The starting design is an antibody Fv modelled against a PiggyBac transposable element-derived protein domain-containing protein from oysters (Ostreidae), possibly a single domain of it.

Target sequence: MDKLESLANTIGGTSGAGQLDRGNGKIVNWSFKGQLMGFEWKYIGICVDQATGETATAVKQSRAGSIEHSMRDLFQRLAARNAL

Starting design: VH: EVQLVESGAEVKKPGASVKVSCKASGYTFTSYSIHWVRQAPGQRLEWMGWIDPDDGDTKYSQKFQDRVTITRDTSASTAYMELSSLRSEDTAIYYCARIGLVEEEDGGYTVKKLKDYWGQGTLVTVSS VL: QSALTQPASVSGSPGQSITISCTGTSSDFENYGSISWFQQHPGKAPKLMLYDVSKRLSGVSSRFSGSKSGNTASLTISGLQAEDEADYYCSSRNEDNILVFGGGTKLTVL

Structure prediction before any mutation:
């Protein structure tokens, strides 16, 4: 999470993608894309766990928020499956 | 029924601070951003900033960023705008607004339509 | 920061069409469709009329239309009615959700 927060604070542009090693070579692919949703510009964050295929999304007003919230939801899903 | 109700008018001296409240009702407070917009007498609208009440994230106009703080209390469904180091030029009506997509039923299915809701405005007068 | 320029006033007779312009810089008019239009009657809060250049809010008459060419957005009101007499503001919003308002245009219906 600390590495994700640091990375998210440096991300610019209207889309981006990267990877996070969640331990022992287990990779999470993260991405975000900006989209106009009515009056507001929103960021859609998506995180996918390579090992399990679990996926989580979040829609927030910031790039960092979209990645952070989707990643937290992803880890909650992995924990519920004992797949951490 | 969605409503935004602002706190009452205020009279302040130069150098003081003011904190205007915006109490929301009729919807899930954390689901929509709140904007703050002011208007001095006879002048243009000025956007001050927004808050995402879900996590407290904010963005401020460059003009106001050194003096404005926008906060919220989710248990009270209330947003706040505080402006410090007041000057006579800060005399204005201060509005809060919610602008976002709302789901409506139309012929047995759901559609999304953009709606805007505004507080009644709070007059802040700064005079010596 | 960018400034959006509007004429200070425009006027028209009932039944006519009028157009209000809104001119900015290329950064104000980025390709994300960020221009909106607000109407404000005296003593009232603003009301959002159009967003994303040309999209009307629910309940806004089709007499109100929006367009953009280069760094200029336009609000056109056809079939002008007395109730259209108000102040009109354009606004822009960037990808960081920072908003700017134009100077406003007073529409008089004669």
């Amino acid at each position: 999470m600390d590495k994700l927060e640091s990375l998210a604070n440096t991300i610019g542009g209207t889309s981006g993608a990267g990877q996070l090693d969640r331990g022992n070579g287990k990779i999470v692919n993260w991405s975000f894309k900006g989209q106009l949703m009515g009056f507001e510009w929103k960021y859609i964050g998506i995180c996918v766990d390579q090992a399990t295929g679990e996926t989580a999304t979040a829609v927030k007003q910031s790039r960092a928020g979209s990645i952070e919230h989707s990643m937290r939801d992803l880890f909650q899903r992995l924990a519920a499956r004992n797949a951490l | 029924e969605v409503q935004l109700v602002e706190s009452g008018a205020e009279v302040k001296k130069p150098g003081a601070s003011v904190k205007v409240s915006c109490k929301a009702s009729g919807y899930t407070f954390t689901s929509y951003s709140i904007h703050w917009v002011r208007q001095a007498p006879g002048q243009r609208l000025e956007w001050m900033g927004w808050i995402d009440p879900d996590d407290g994230d904010t963005k401020y106009s460059q003009k106001f960023q050194d003096r404005v703080t926008i906060t919220r209390d989710t248990s009270a469904s209330t947003a706040y705008m505080e402006l410090s180091s007041l000057r006579s030029e800060d005399t204005a009506i201060y509005y809060c607004a919610r602008i976002g997509l709302v789901e409506e039923e139309d012929g047995g299915y759901t559609v999304k339509k953009l709606k805007d809701y505004w507080g009644q405005g709070t007059l802040v007068t700064v005079s010596s | 920061q960018s400034a959006l320029t509007q004429p200070a006033s425009v006027s028209g007779s009932p039944g006519q069409s009028i157009t209000i312009s809104c001119t900015g810089t290329s950064s104000d008019f980025e390709n994300y469709g960020s221009i909106s239009w607000f109407q404000q009657h005296p003593g009232k809060a603003p009301k959002l009329m159009l967003y994303d250049v040309s999209k009307r809010l629910s309940g806004v008459s089709s007499r109100f239309s929006g367009s953009k060419s280069g760094n200029t957005a336009s609000l056109t009101i056809s079939g002008l009615q007395a109730e259209d007499e108000a102040d009109y503001y354009c606004s822009s919003r960037n990808e960081d959700n920072i908003l700017v308002f134009g100077g406003g245009t007073k529409l008089t219906v004669l």

H: and L: mark the antibody's heavy and light chains, each numbered sequentially, and residues without a prefix are the target's. Every structure and outcome here comes from computer prediction, and none was measured at the bench.

The Fv sits across target strands and loops. H:I99, H:L114, L:F38, L:L48 and L:L99 gather around the loop residue F39. CDR-L3 lies along W41 and Y43, with L:D96 pairing with R63 on a helix. In CDR-H2, H:D52, H:D54 and H:D55 form salt bridges with K60. This design is the current lead until a mutant beats it.

Q: H:S33 hydrogen-bonds to E40 and Q61, while L:N97 rests on W41 and bonds to its backbone. What do H:S33→R and L:N97→Q do together?

A: They are predicted to impair binding, and the model cannot place the mutant reliably. Arginine may be too large for the serine's spot, but this pair cannot show which swap is responsible.

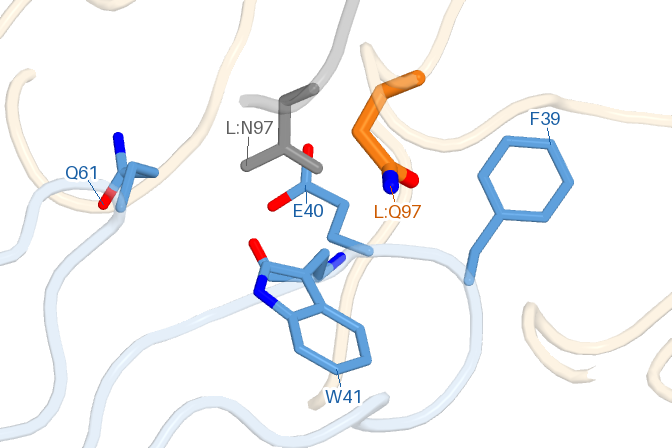
L:N97→Q near target E40, W41 and Q61, with the old side chain gray, the new one orange and the target's residues blue. Only one of the repeated predictions is pictured each time, with dashes for its possible hydrogen bonds; the description keeps to bonds found in a majority of the models.

Q: H:W50 lies against Q61, and the framework residue L:Y51 against G38. How does a mutant with H:W50→E and L:Y51→T fare?

A: Predicted binding is essentially unchanged. Both new side chains only graze the target. Hydrogen bonds from H:S33 to Q61 and L:R93 to F39 disappear, while the H:D57 backbone gains one to Q61. Neither ring seems essential.

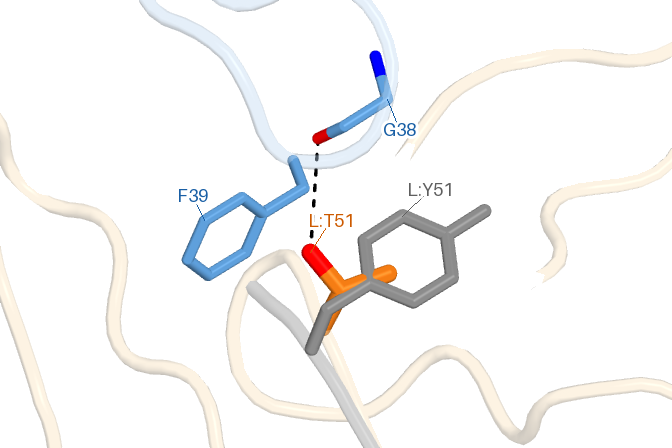
L:Y51→T beside target G38 and F39.

Q: H:I99, in CDR-H3, contacts F39. What happens with H:I99→Y?

A: The mutant performs about the same in silico. Tyrosine keeps the contact and L:Y51 also reaches F39, so a ring appears to fit here without adding anything.

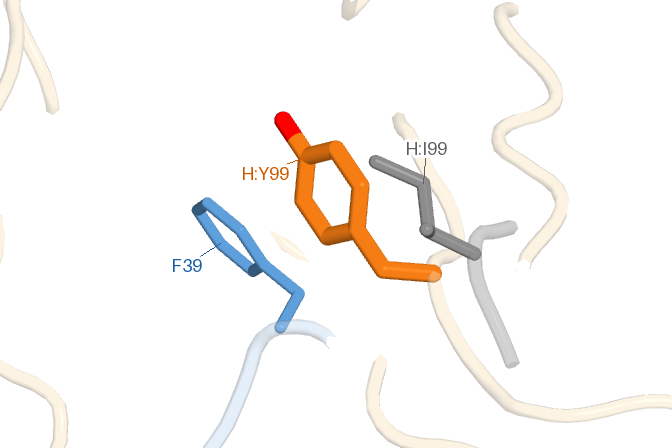
H:I99→Y beside target F39.

Q: H:S33 bonds to E40 and Q61, and L:E95 leans on W41 while its backbone bonds to Y43. What about H:S33→T with L:E95→F?

A: This pair is predicted to improve binding and becomes the current lead. Threonine keeps the serine's bonds. Phenylalanine retains the Y43 bond and spreads over G13, T14, W41 and R63, as L:Y32 leaves T14 and W41. L:D96 adds a bond to the R63 backbone. Broader packing may help, though neither swap is tested alone.

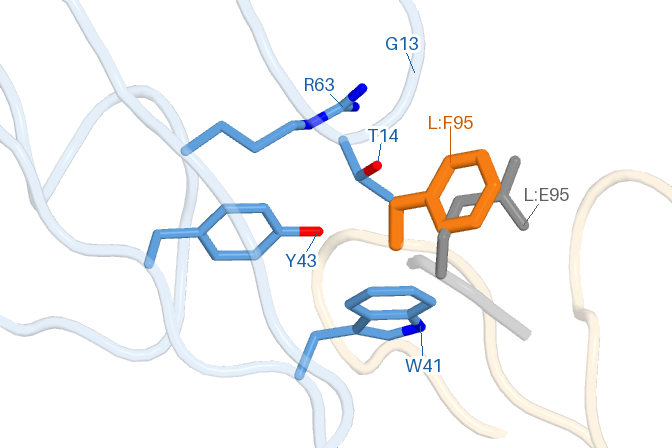
L:E95→F among target G13, T14, W41, Y43 and R63.

Q: L:L99, in CDR-L3, also touches F39. What does L:L99→F do?

A: It leaves predicted binding about level. The new ring still meets F39, while L:R93 shifts from F39 to W41 and L:F95 loses G13. Leucine probably supplies enough hydrophobic surface already.

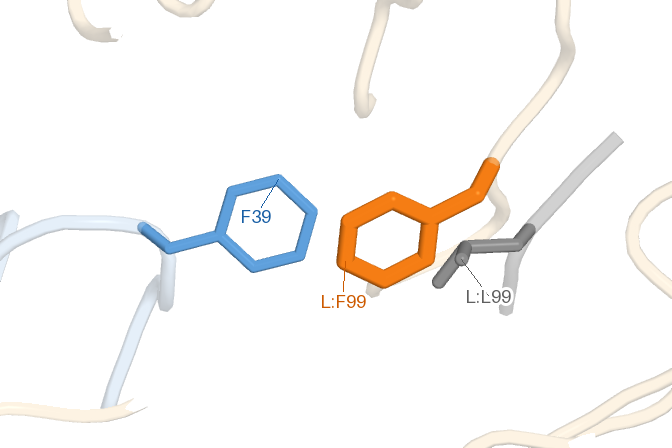
L:L99→F beside target F39.

Q: H:D52 pairs with K60 and touches Q61, while L:F95 covers G13, T14, W41 and R63. How do H:D52→E and L:F95→T fare?

A: The mutant outperforms the current lead in silico and replaces it. Glutamate keeps the salt bridge, lies against K60 and Q61, and bonds to the Q61 backbone. Threonine holds T14, W41 and the Y43 bond but gives up G13 and R63. The longer acid's reach is a plausible reason, although either swap could contribute.

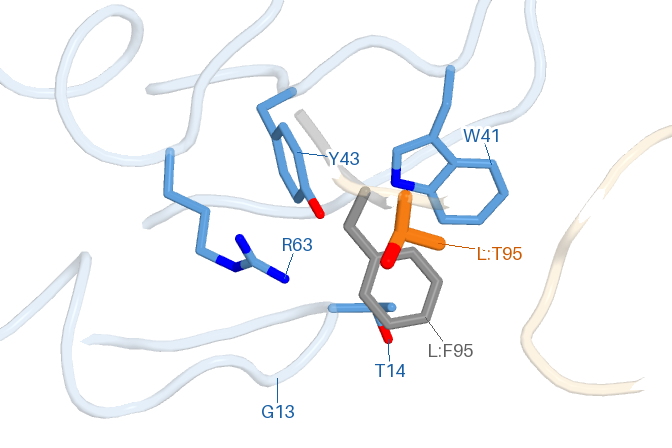
L:F95→T among target G13, T14, W41, Y43 and R63.

Q: H:D54 forms another salt bridge with K60. What follows from H:D54→G?

A: Predicted binding hardly moves. Glycine makes no lasting contact, but H:E52 and H:D55 remain by the lysine, which probably makes this acid dispensable.

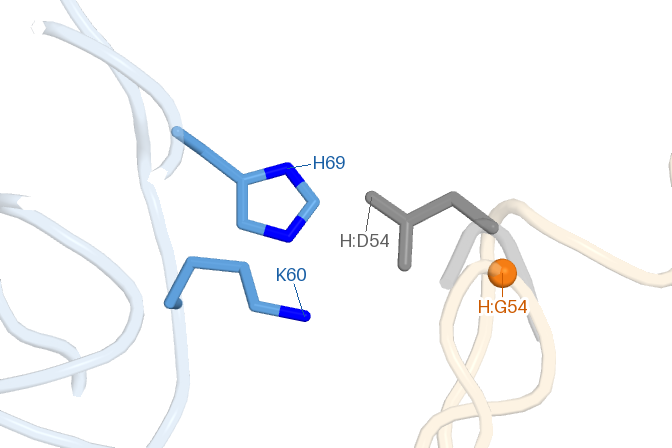
H:D54→G near target K60 and H69.

Q: H:T33 now only brushes E40, K42 and Q61, while H:E52 engages K60 and Q61. What do H:T33→A and H:E52→F do?

A: Predicted binding is sharply reduced, and no dependable binding mode emerges. Phenylalanine cannot form the salt bridge or the side-chain hydrogen bond, a likely cause, but alanine may share the blame.

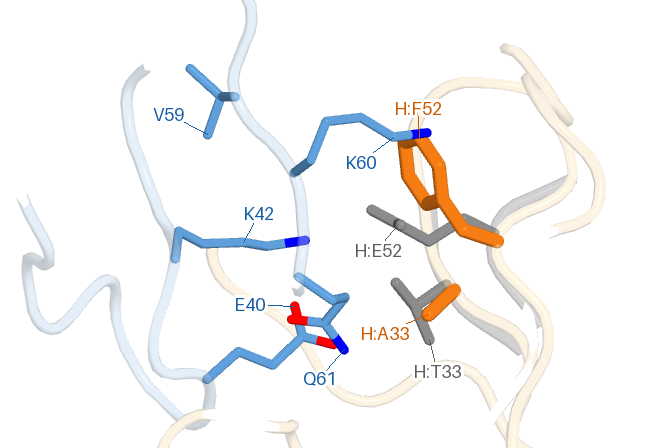
H:E52→F and H:T33→A overlaid on the earlier design's pose, near target E40, K42, K60 and Q61.

Q: What about H:E52→N alone, at that same contact with K60 and Q61?

A: It underperforms by a wide margin in silico, with the Fv's placement left uncertain. Asparagine is both shorter and neutral. The similarly sized aspartate held a pose in earlier designs, which points to the missing charge.

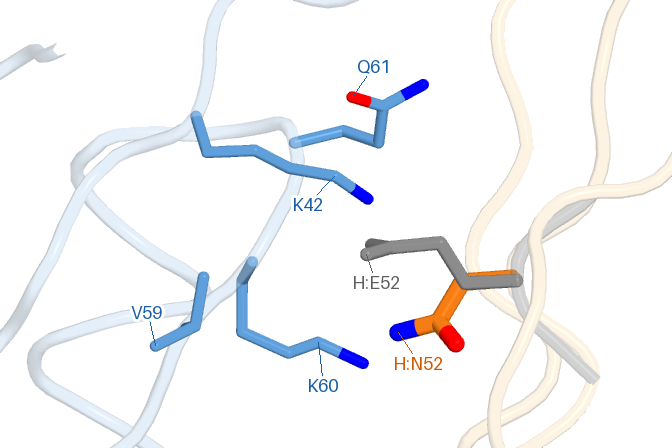
H:E52→N overlaid on the earlier design's pose, near target K42, K60 and Q61.

Q: L:Y51 rests on G38. What comes of L:Y51→I?

A: Predicted binding stays much the same. Isoleucine covers G38 too, suggesting that this contact needs neither a ring nor a hydroxyl.

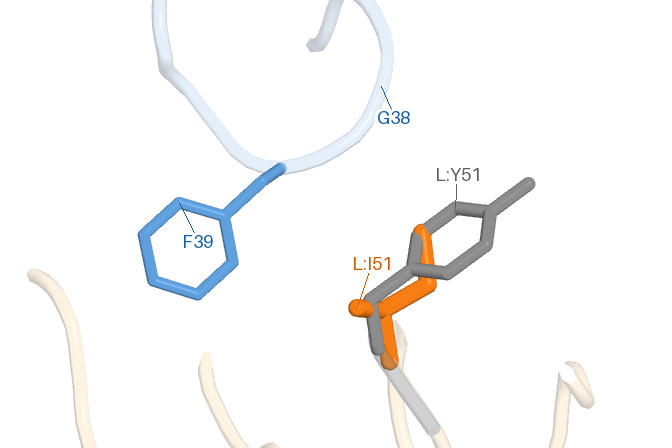
L:Y51→I beside target G38 and F39.

Q: H:E52 bridges to K60 and bonds to the Q61 backbone. How does H:E52→Q compare?

A: The swap is predicted to impair binding severely, and the model finds no convincing pose. Glutamine preserves glutamate's length and can hydrogen-bond, so the negative charge appears to be what this position requires.

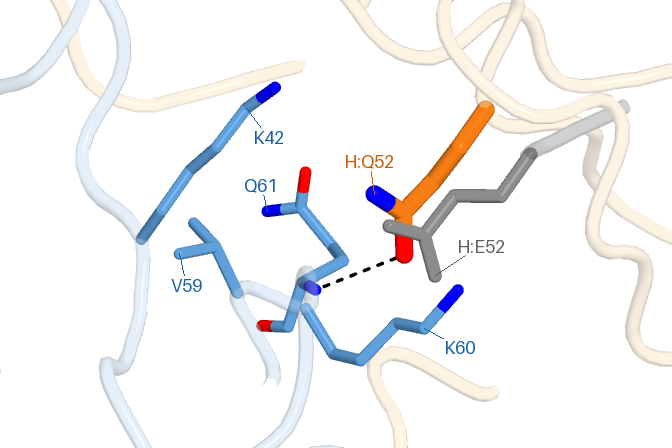
H:E52→Q overlaid on the earlier design's pose, near target K42, K60 and Q61.

Q: L:N97 now touches W41 and Q61, bonding to both backbones and to the Q61 side chain. What does L:N97→Q do by itself?

A: In silico, it roughly ties with the current lead. Glutamine keeps the packing and backbone bonds, though not the side-chain bond. This makes H:S33→R the likelier problem in the first mutant, although the surrounding design has since changed.

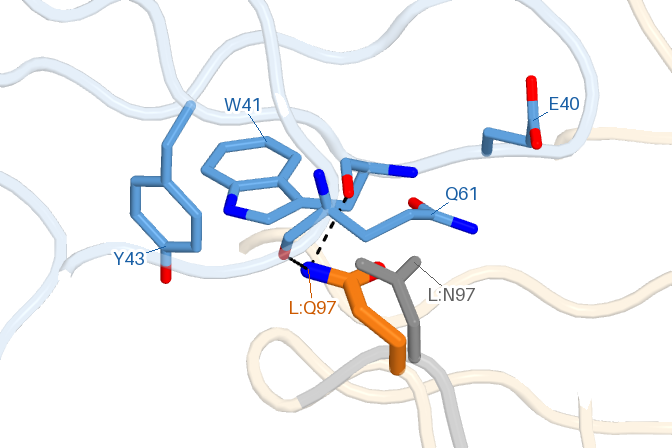
L:N97→Q near target E40, W41, Y43 and Q61.

Q: H:D54 pairs with K60, and L:S91 in CDR-L3 scarcely reaches F39. What happens with H:D54→H and L:S91→T?

A: Predicted binding drops steeply, leaving no trustworthy pose. Losing the salt bridge is unlikely to explain this, since glycine was tolerated at H:54. Histidine might crowd K60 and H69, or threonine might disturb the packing near F39, but the contacts cannot say.

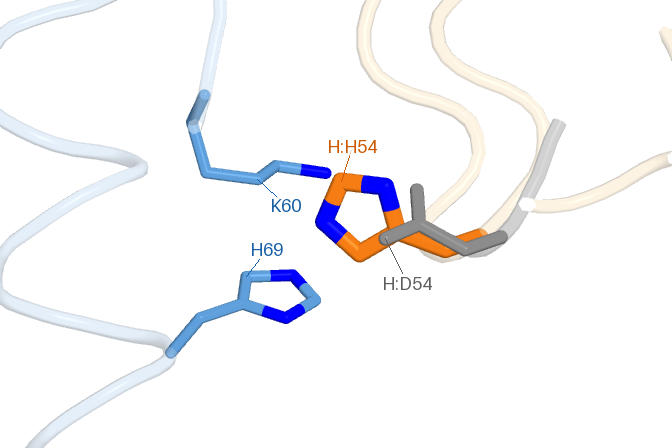
H:D54→H overlaid on the earlier design's pose, near target K60 and H69.

Q: H:E52 holds K60 and Q61, while L:T95 touches T14 and W41. What if H:E52→D and L:T95→E restore the starting residues?

A: The mutant underperforms in silico. Aspartate keeps only the K60 salt bridge. The glutamate at L:95 retains T14 and the Y43 bond and pairs with R63, but leaves W41. The new salt bridge seemingly cannot offset what is lost at one or both positions.

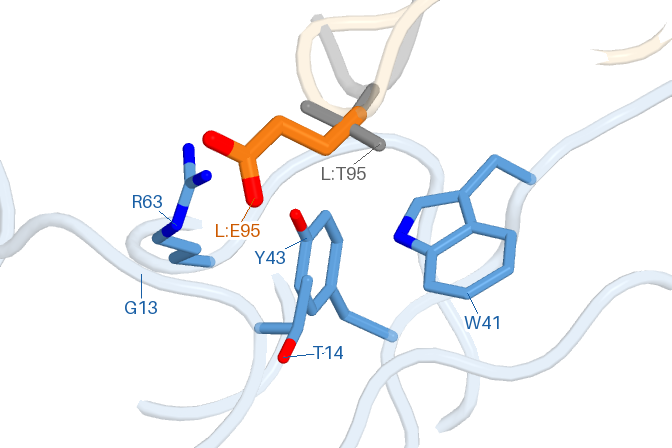
L:T95→E near target T14, W41, Y43 and R63.

Q: H:L114 in CDR-H3 covers G38 and F39, and L:L99 also meets F39. What do H:L114→T and L:L99→P do?

A: Together they are predicted to impair binding. Threonine just skims G38 and F39, and proline makes no consistent contact. A thinner hydrophobic pocket around F39 is the likely cost, and proline may also distort CDR-L3.

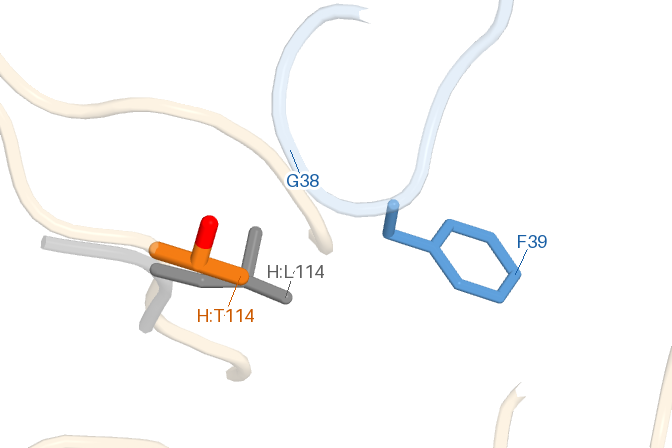
H:L114→T beside target G38 and F39.

Q: L:R93, in CDR-L3, bonds to the F39 backbone and lies against E40 and W41. How does L:R93→V fare?

A: Predicted binding is improved, and this mutant becomes the current lead. Valine itself touches L36, F39 and W41 only lightly. Elsewhere, H:T33 settles on Q61, L:S34 meets L36, and the L:T95 backbone bonds to R63. Removing a long, charged side chain from these hydrophobic surroundings may let the neighbours fit better.

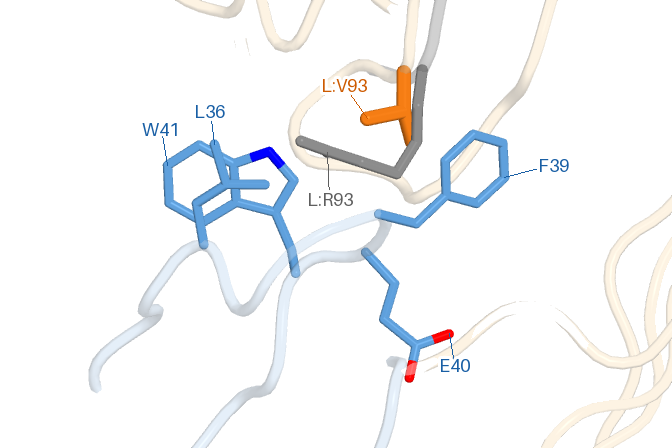
L:R93→V among target L36, F39, E40 and W41.

Q: L:N97 rests on W41 and bonds to the backbones of W41 and Q61. What does L:N97→G do?

A: The swap is predicted to improve binding and is carried forward. Glycine has no persistent target contact and the L:T95 bond to R63 goes, but H:H35 gains a hydrogen bond to E40 and L:D52 touches L36. Extra room or loop flexibility may allow this, though the contacts explain the gain only partly.

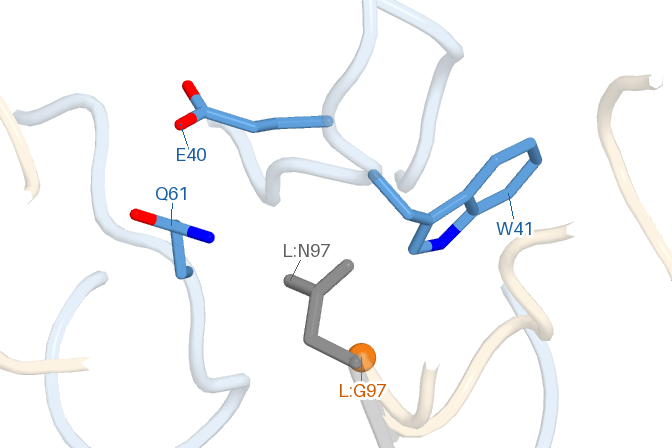
L:N97→G near target E40, W41 and Q61.

That mutant is the best design overall. It differs from the start by H:S33→T, H:D52→E, L:R93→V, L:E95→T and L:N97→G, and it far outperforms the start in silico, with a confidently modelled interface.

Final design: VH: EVQLVESGAEVKKPGASVKVSCKASGYTFTSYTIHWVRQAPGQRLEWMGWIEPDDGDTKYSQKFQDRVTITRDTSASTAYMELSSLRSEDTAIYYCARIGLVEEEDGGYTVKKLKDYWGQGTLVTVSS VL: QSALTQPASVSGSPGQSITISCTGTSSDFENYGSISWFQQHPGKAPKLMLYDVSKRLSGVSSRFSGSKSGNTASLTISGLQAEDEADYYCSSVNTDGILVFGGGTKLTVL

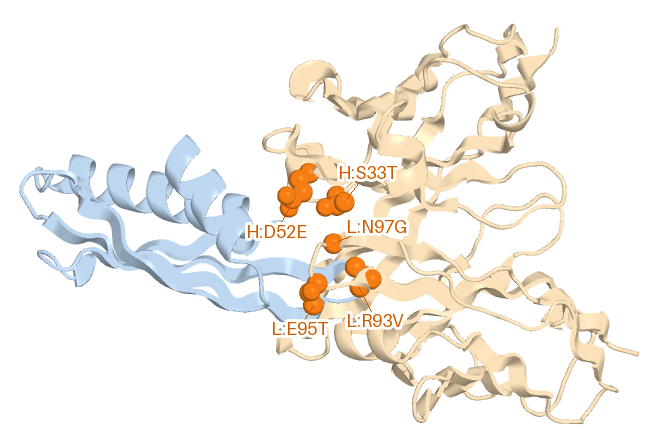
The whole final complex, with the target pale blue, the binder pale orange and side chains that differ from the start as orange spheres.

Against this target, the predictions most clearly favor an acid at H:52 facing K60, with glutamate also reaching Q61. Neutral amides there are strongly disfavored, whereas the acid at H:54 can give way to glycine. A small hydroxyl side chain at H:33 suits Q61.

Around G38 and F39, the predictions favor a hydrophobic pocket that includes H:I99, H:L114 and L:L99. Aromatic replacements at H:99 or L:99 add nothing, and shrinking both leucines together is unfavorable. Near W41, they favor compact residues in CDR-L3: valine at L:93, threonine at L:95 and glycine at L:97, even at the cost of direct hydrogen bonds. The backbone bond from L:95 to Y43 and the salt bridge from L:D96 to R63 remain in the best design. Arginine at H:33 and the combination of H:D54→H with L:S91→T look best avoided, though both warnings come from paired swaps.